# Side-chain swaps in a minibinder against carbon monoxide dehydrogenase

Target, carbon monoxide dehydrogenase from Bacteroidota (possibly a single domain): MELTGSHVLQAPVQKIWDLILNPEFLAKVTPGISRLEQESGDLYKAIAEIKIGPVHGKFEGSAELTDKVEHESFVLKVTQNSKIGNVEADIKMLMKPTENNETELSFDGVANMSGLLARTGNRVMSGVANTLTKQFFSNFEKELQNH

Starting minibinder, 77 residues: SEESEESESAEAQLQRQLEEQMEEMRREVEEEVRRERRRHGLNEEEVRELLEEILRAFYGIAAFLSLFGGQAAFDHQ

Predicted complex (target, then binder):
Amino acid sequence: MELTGSHVLQAPVQKIWDLILNPEFLAKVTPGISRLEQESGDLYKAIAEIKIGPVHGKFEGSAELTDKVEHESFVLKVTQNSKIGNVEADIKMLMKPTENNETELSFDGVANMSGLLARTGNRVMSGVANTLTKQFFSNFEKELQNH
Amino acid sequence: SEESEESESAEAQLQRQLEEQMEEMRREVEEEVRRERRRHGLNEEEVRELLEEILRAFYGIAAFLSLFGGQAAFDHQ
């Protein structure tokens, strides 16, 4: 399962790098994430909190940053384990300066699911995940105006 | 002011879209849960609990994939 895309952010690479690696900033702009806590080094515990229609509760997972090249790239490893299945994702994030002192943030990765999640997950998650990503970037741009 | 008000309106539109997509996800997941009921003889309470657990998992996974700006390129073909 492929994860690809890009977005141009209206700030220089150094600012985008500093903000995107700040867990308090990330938790503020990432919809559905209520807590993002650094456990050790570049390993984080993430908690999603859900209140949509009849669905409510919390969902816990892990994120790890590896292979960081300052102001250029890193690899994000996401894992989640549950009774109904597991998810593992490896996503490479790239930052390139563009014209007008802006930054193109791009990503390319693969996600794998197992169990019940694998049977239906690919079909049903894309709309929700794309909408959450749009919210993320909308929030990010809004917060850039405040910094 | 247009950015501020458009951002609020755009934010509300994205939230409504999310709620619609969660309802669509619910309908898809209900079919999978009906298959599990047939295989294992689940009662109504067990069906409801399984459905909610799956929906929480899918939402949580989608949120984690959006972390750090990752775009889910699950666009069907």

The site combined a helical stretch of the target, roughly L116 to Q135, with a largely hydrophobic cavity lined by strands and helices. Binder helix 1 lay along that stretch, while helix 2, a loop and the short helix 3 reached into the cavity. All structures and binding effects described here came from computation, not experiment. Each round altered the parent, the best binder up to that point.

## Round 1: R26K and I54Y

The pair was predicted to leave binding about the same, and the parent stayed. In helix 1, R26 had grazed target P54, and lysine found no lasting partner. In helix 2, tyrosine kept the contact of I54 with target I84 and added hydrogen bonds to T120 and the L116 backbone, without evident net benefit.

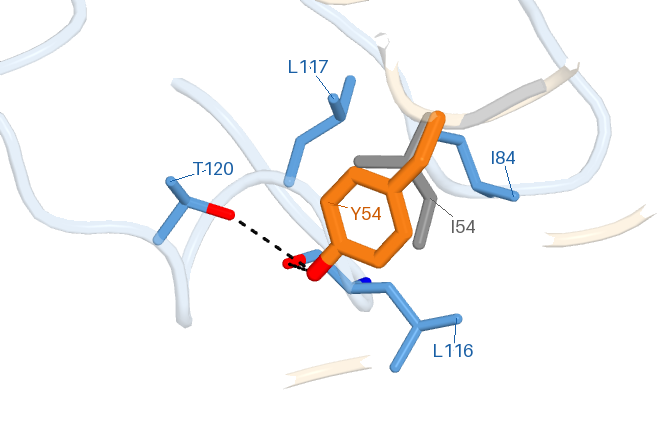
Binder I54Y near target I84, L116 and T120, with the old side chain gray, the new one orange and target residues blue. The close-ups each come from a single predicted structure, whose polar contacts are dashed; the text counts only contacts that most of the models share.

## Round 2: L14I and F68Y

These swaps were predicted to impair binding and were dropped. In helix 1, I14 still touched target Q135 but lost K134. In the loop, Y68 occupied the same pocket as phenylalanine, against target I20, L26, L65, F74 and L76. Burying a hydroxyl among nonpolar groups may have been costly, although neither swap was tested alone.

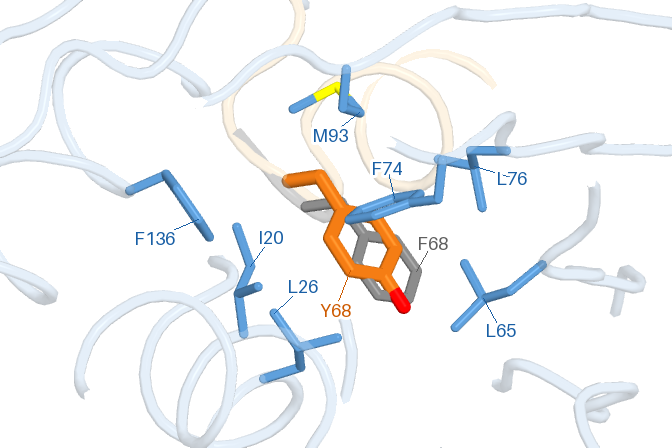
Binder F68Y among target I20, L26, L65, F74 and L76.

## Round 3: I61N

I61N was expected to hurt binding and was not kept. From helix 2, isoleucine had touched target F59, V87, L117 and M125. Asparagine gained a hydrogen bond to target Q80 but lost L117 and M125, suggesting that a small amide was a poor substitute for hydrophobic bulk.

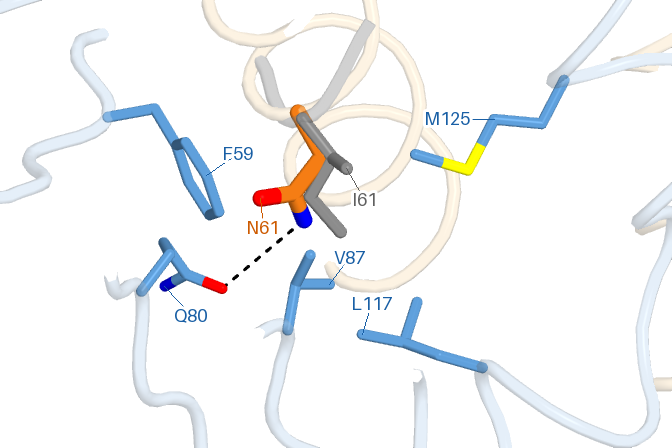
Binder I61N with target F59, Q80, V87, L117 and M125.

## Round 4: I54L and G70A

Together these were predicted to improve binding, and both entered the parent. Leucine preserved the contact with target I84. In helix 3, A70 retained the backbone hydrogen bond to target T133 and reached F107. The added methyl may have filled a small gap, but the gain could not be assigned to either swap.

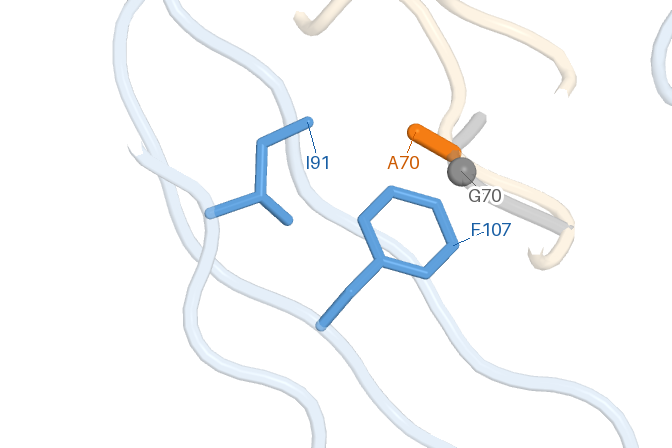
Binder G70A beside target I91 and F107.

## Round 5: E11D and A72L

Little change in binding was predicted, so neither swap was retained. In helix 1, aspartate maintained the salt bridge to target K142 and added a hydrogen bond to S138. In helix 3, leucine extended alanine's contact with target S126 to M1, L3, M125 and A129. Losses elsewhere, including binder Y59 against target L132, may have offset this.

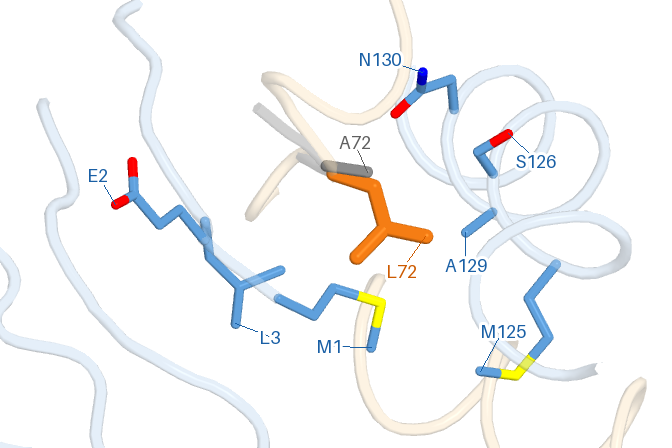
Binder A72L with target M1, L3, M125, S126 and A129.

## Round 6: L18I and F64S

This combination was expected to hurt binding and was discarded. In helix 1, I18 lost target I52 and L132 while gaining Q135. In helix 2, F64 had nestled against target I33, A46, A48 and F59 to G61, whereas serine made only glancing contacts. The vacated space was a plausible cause, though L18I may have contributed.

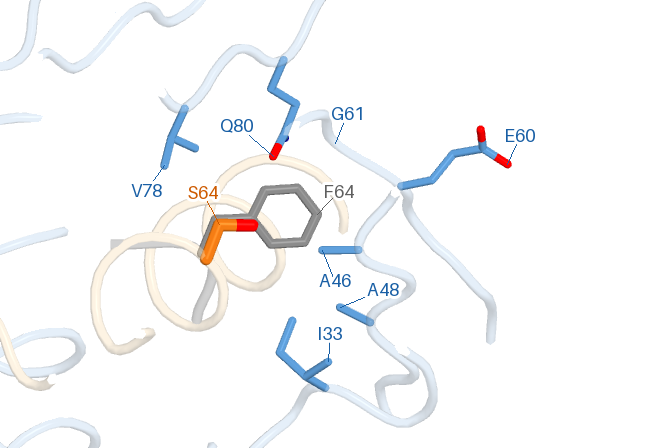
Binder F64S near target I33, A46, A48 and G61.

## Round 7: Q71G

Q71G was predicted to improve binding and was carried forward. Glutamine in helix 3 had touched target F107 and T133 and paired its backbone with T4. Glycine instead took over the backbone hydrogen bond to target T133 from binder A70, while binder A72 reached target F107. A flexible residue without a side chain probably let this segment settle more comfortably.

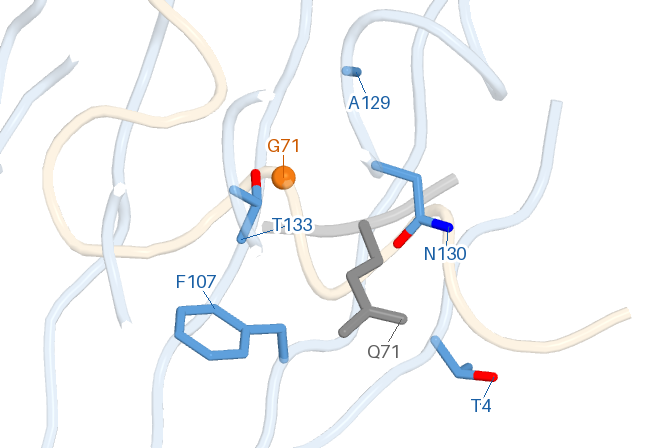
Binder Q71G with target T4, F107 and T133.

## Round 8: F74N

Binding was expected to remain similar, and the parent stood. The helix 3 ring had rested against target M1, L3, M125, S126 and A129. Asparagine gave up those contacts, but its backbone bonded to that of target E2, and binder A72 replaced A73 in pairing with target T4. This rearrangement may have compensated.

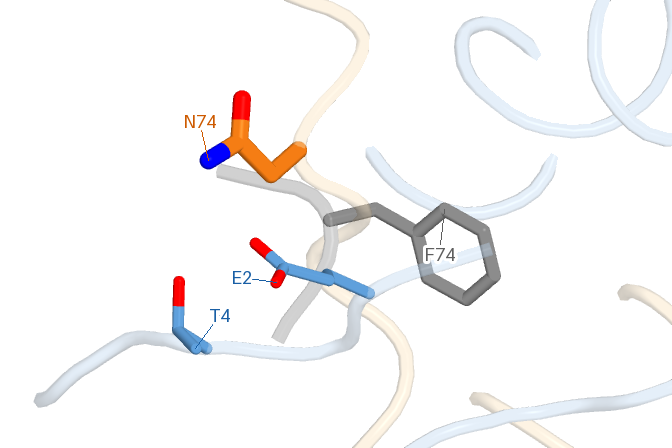
Binder F74N near target E2 and T4, with the old binder laid onto the new pose.

## Round 9: E53S and I61Y

These helix 2 swaps had no clear predicted effect on binding and were set aside. Serine loosened the contact with target I84. Tyrosine kept target V87 and M125, exchanged F59 for M113 and hydrogen-bonded to the E88 backbone. Unlike asparagine, it supplied a large nonpolar surface, which may explain why it was tolerated.

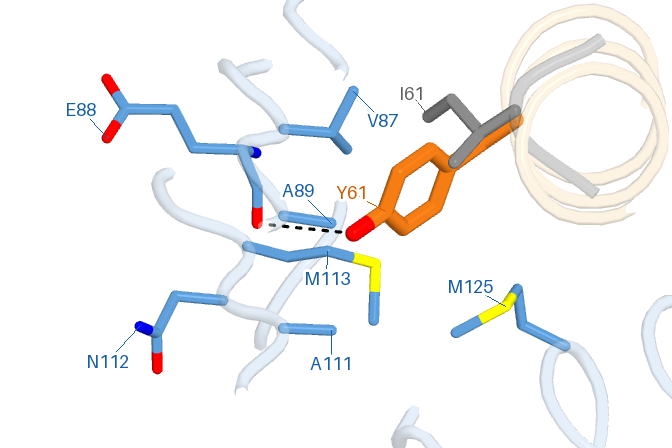
Binder I61Y with target V87, E88, M113 and M125.

## Round 10: F58M

F58M was expected to help binding and joined the parent. The helix 2 ring had contacted target L117, T120, G121, V124 and M125. Methionine kept only T120 and M125, but binder L54 and I61 now reached target L117. The slimmer, flexible side chain perhaps allowed its neighbors a closer fit.

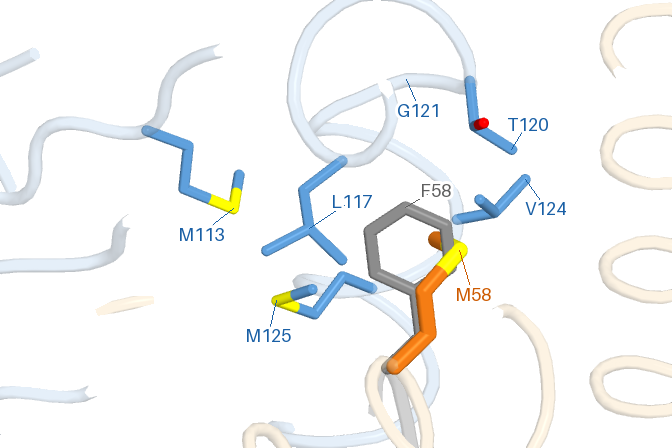
Binder F58M against target L117, T120, V124 and M125.

## Round 11: H76N

This swap was predicted to make little difference to binding and was not adopted. Histidine, in the terminal loop, had no stable partner. Asparagine formed hydrogen bonds with target T4, including its backbone, but such bonds near a chain end may do little more than replace water.

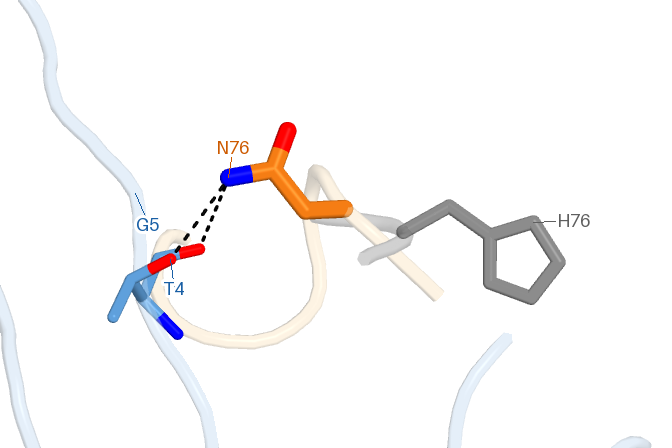
Binder H76N beside target T4 and G5.

## Round 12: R56F

R56F was expected neither to help nor to hurt binding, and arginine stayed. In helix 2, phenylalanine extended the contact with target G57 to I50, V55 and H56. Binder L55 meanwhile lost target V55, so the ring may partly have displaced existing packing.

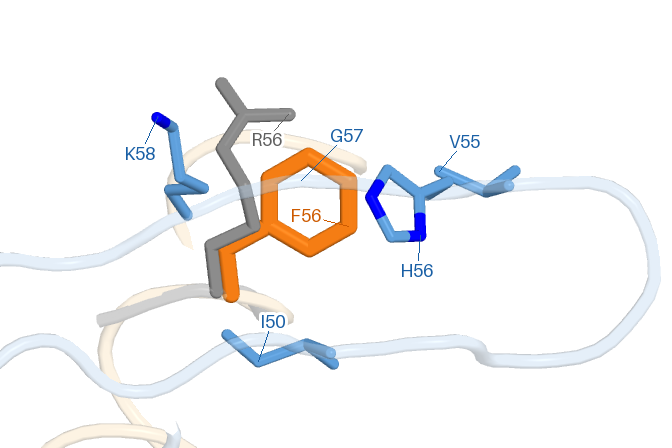
Binder R56F with target I50, V55, H56 and G57.

## Round 13: R26I

Predicted binding was essentially unchanged, as was the parent. Isoleucine touched target I52, where arginine had only brushed P54. With the lysine result, this suggested that position 26 was peripheral and accepted either charged or nonpolar residues.

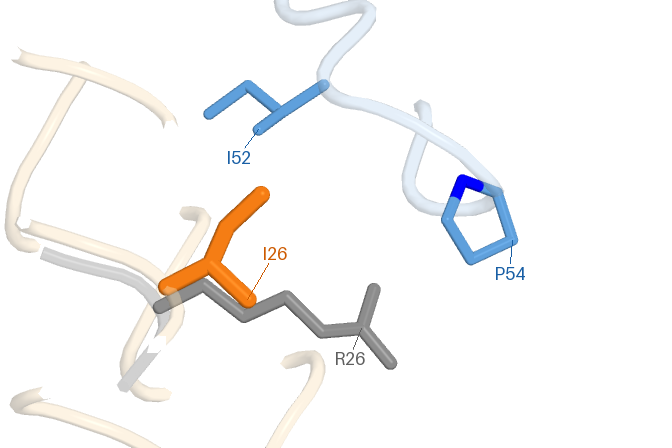
Binder R26I near target I52 and P54.

## Round 14: F68V and Q77M

The pair was predicted to impair binding and was rejected. Valine kept target I20, L26 and L76 and gained M93, but lost Y44, L65 and F74. Terminal M77 merely skimmed target S126 and G127, where glutamine had no steady partner. An underfilled pocket at 68 seemed the likelier cause, though it was not isolated.

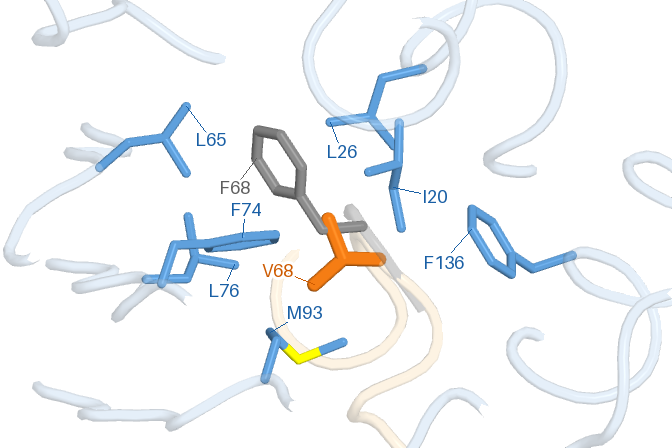
Binder F68V among target I20, L26, L65, F74 and L76.

## Round 15: F64P

F64P was predicted to impair binding severely, and the parent was retained. The ring's contacts with target I33, A46, A48 and F59 to G61 vanished, leaving a faint one with V78. Like serine, proline probably left the pocket empty, and without a backbone NH it may also have distorted helix 2.

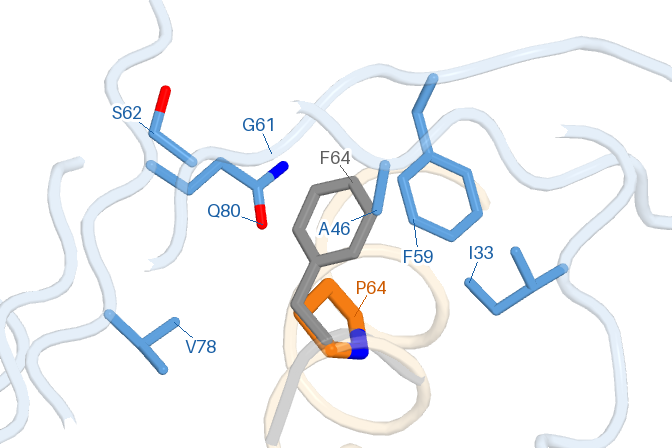
Binder F64P near target I33, A46, F59, G61 and V78.

## Round 16: A63L

A63L was expected to leave binding roughly unaltered and was not kept. In helix 2, leucine firmed up alanine's light contacts with target G32, I33, A48 and L132. Binder Y59 lost target G32, however, so the extra bulk perhaps only redistributed the packing.

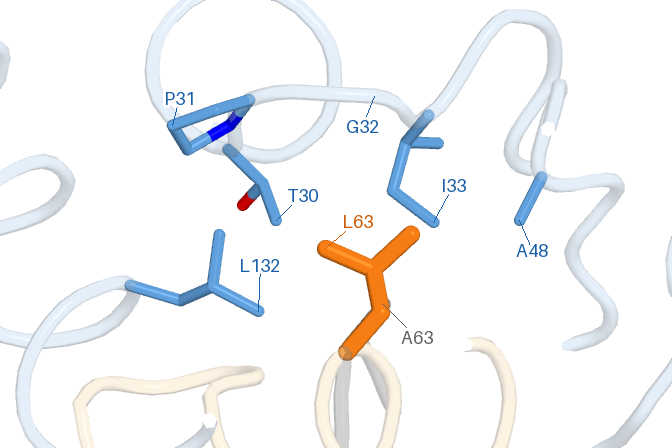
Binder A63L with target G32, I33, A48 and L132.

## Round 17: A62V

A62V was expected to hurt binding, and alanine was kept. Valine added target M125 and L132 to the existing contacts with V128 and A129, but binder M25, I61 and S66 lost target V128, F59 and L132, respectively. The branched side chain probably wedged helix 2 away from the target.

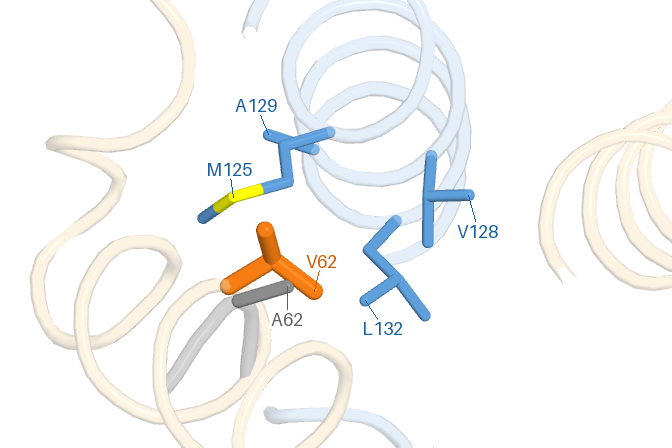
Binder A62V against target M125, V128, A129 and L132.

## The final design

The best design carried I54L, F58M, G70A and Q71G. It was predicted to bind far better than the starting design, with a confidently modelled interface.

Final sequence: SEESEESESAEAQLQRQLEEQMEEMRREVEEEVRRERRRHGLNEEEVRELLEELLRAMYGIAAFLSLFGAGAAFDHQ

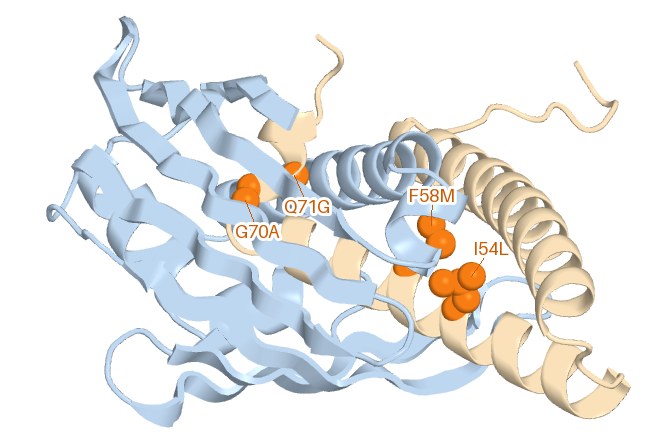
The final complex, with the target pale blue, the binder pale orange and side chains that differ from the start as orange spheres.

## What the predictions favored

The predictions favored a hydrophobic core built on helix 2 and the following loop. Phenylalanine suited binder position 64, against target I33, A46 and A48, and apparently 68, against I20, L26 and L76. Position 61 called for nonpolar bulk near target V87 and M125. Tighter places preferred methionine to phenylalanine at 58, alanine to valine at 62 and glycine to glutamine at 71. L54 and A70 were supported only as a pair.

Helix 1 supplied hydrophobic contacts through L18, M22 and M25, and salt bridges from E24, E28, E32 and E36 to target R123 and R119. Of these, only L18 was varied, and never alone.

The models argued against shrinking the buried rings, proline at 64, a small polar residue at 61, crowding at 62 and possibly a hydroxyl at 68. Added contacts at 26, 56, 63, 72 and 76 brought no clear predicted gain, so fit within the cavity appeared to matter more than extra contact.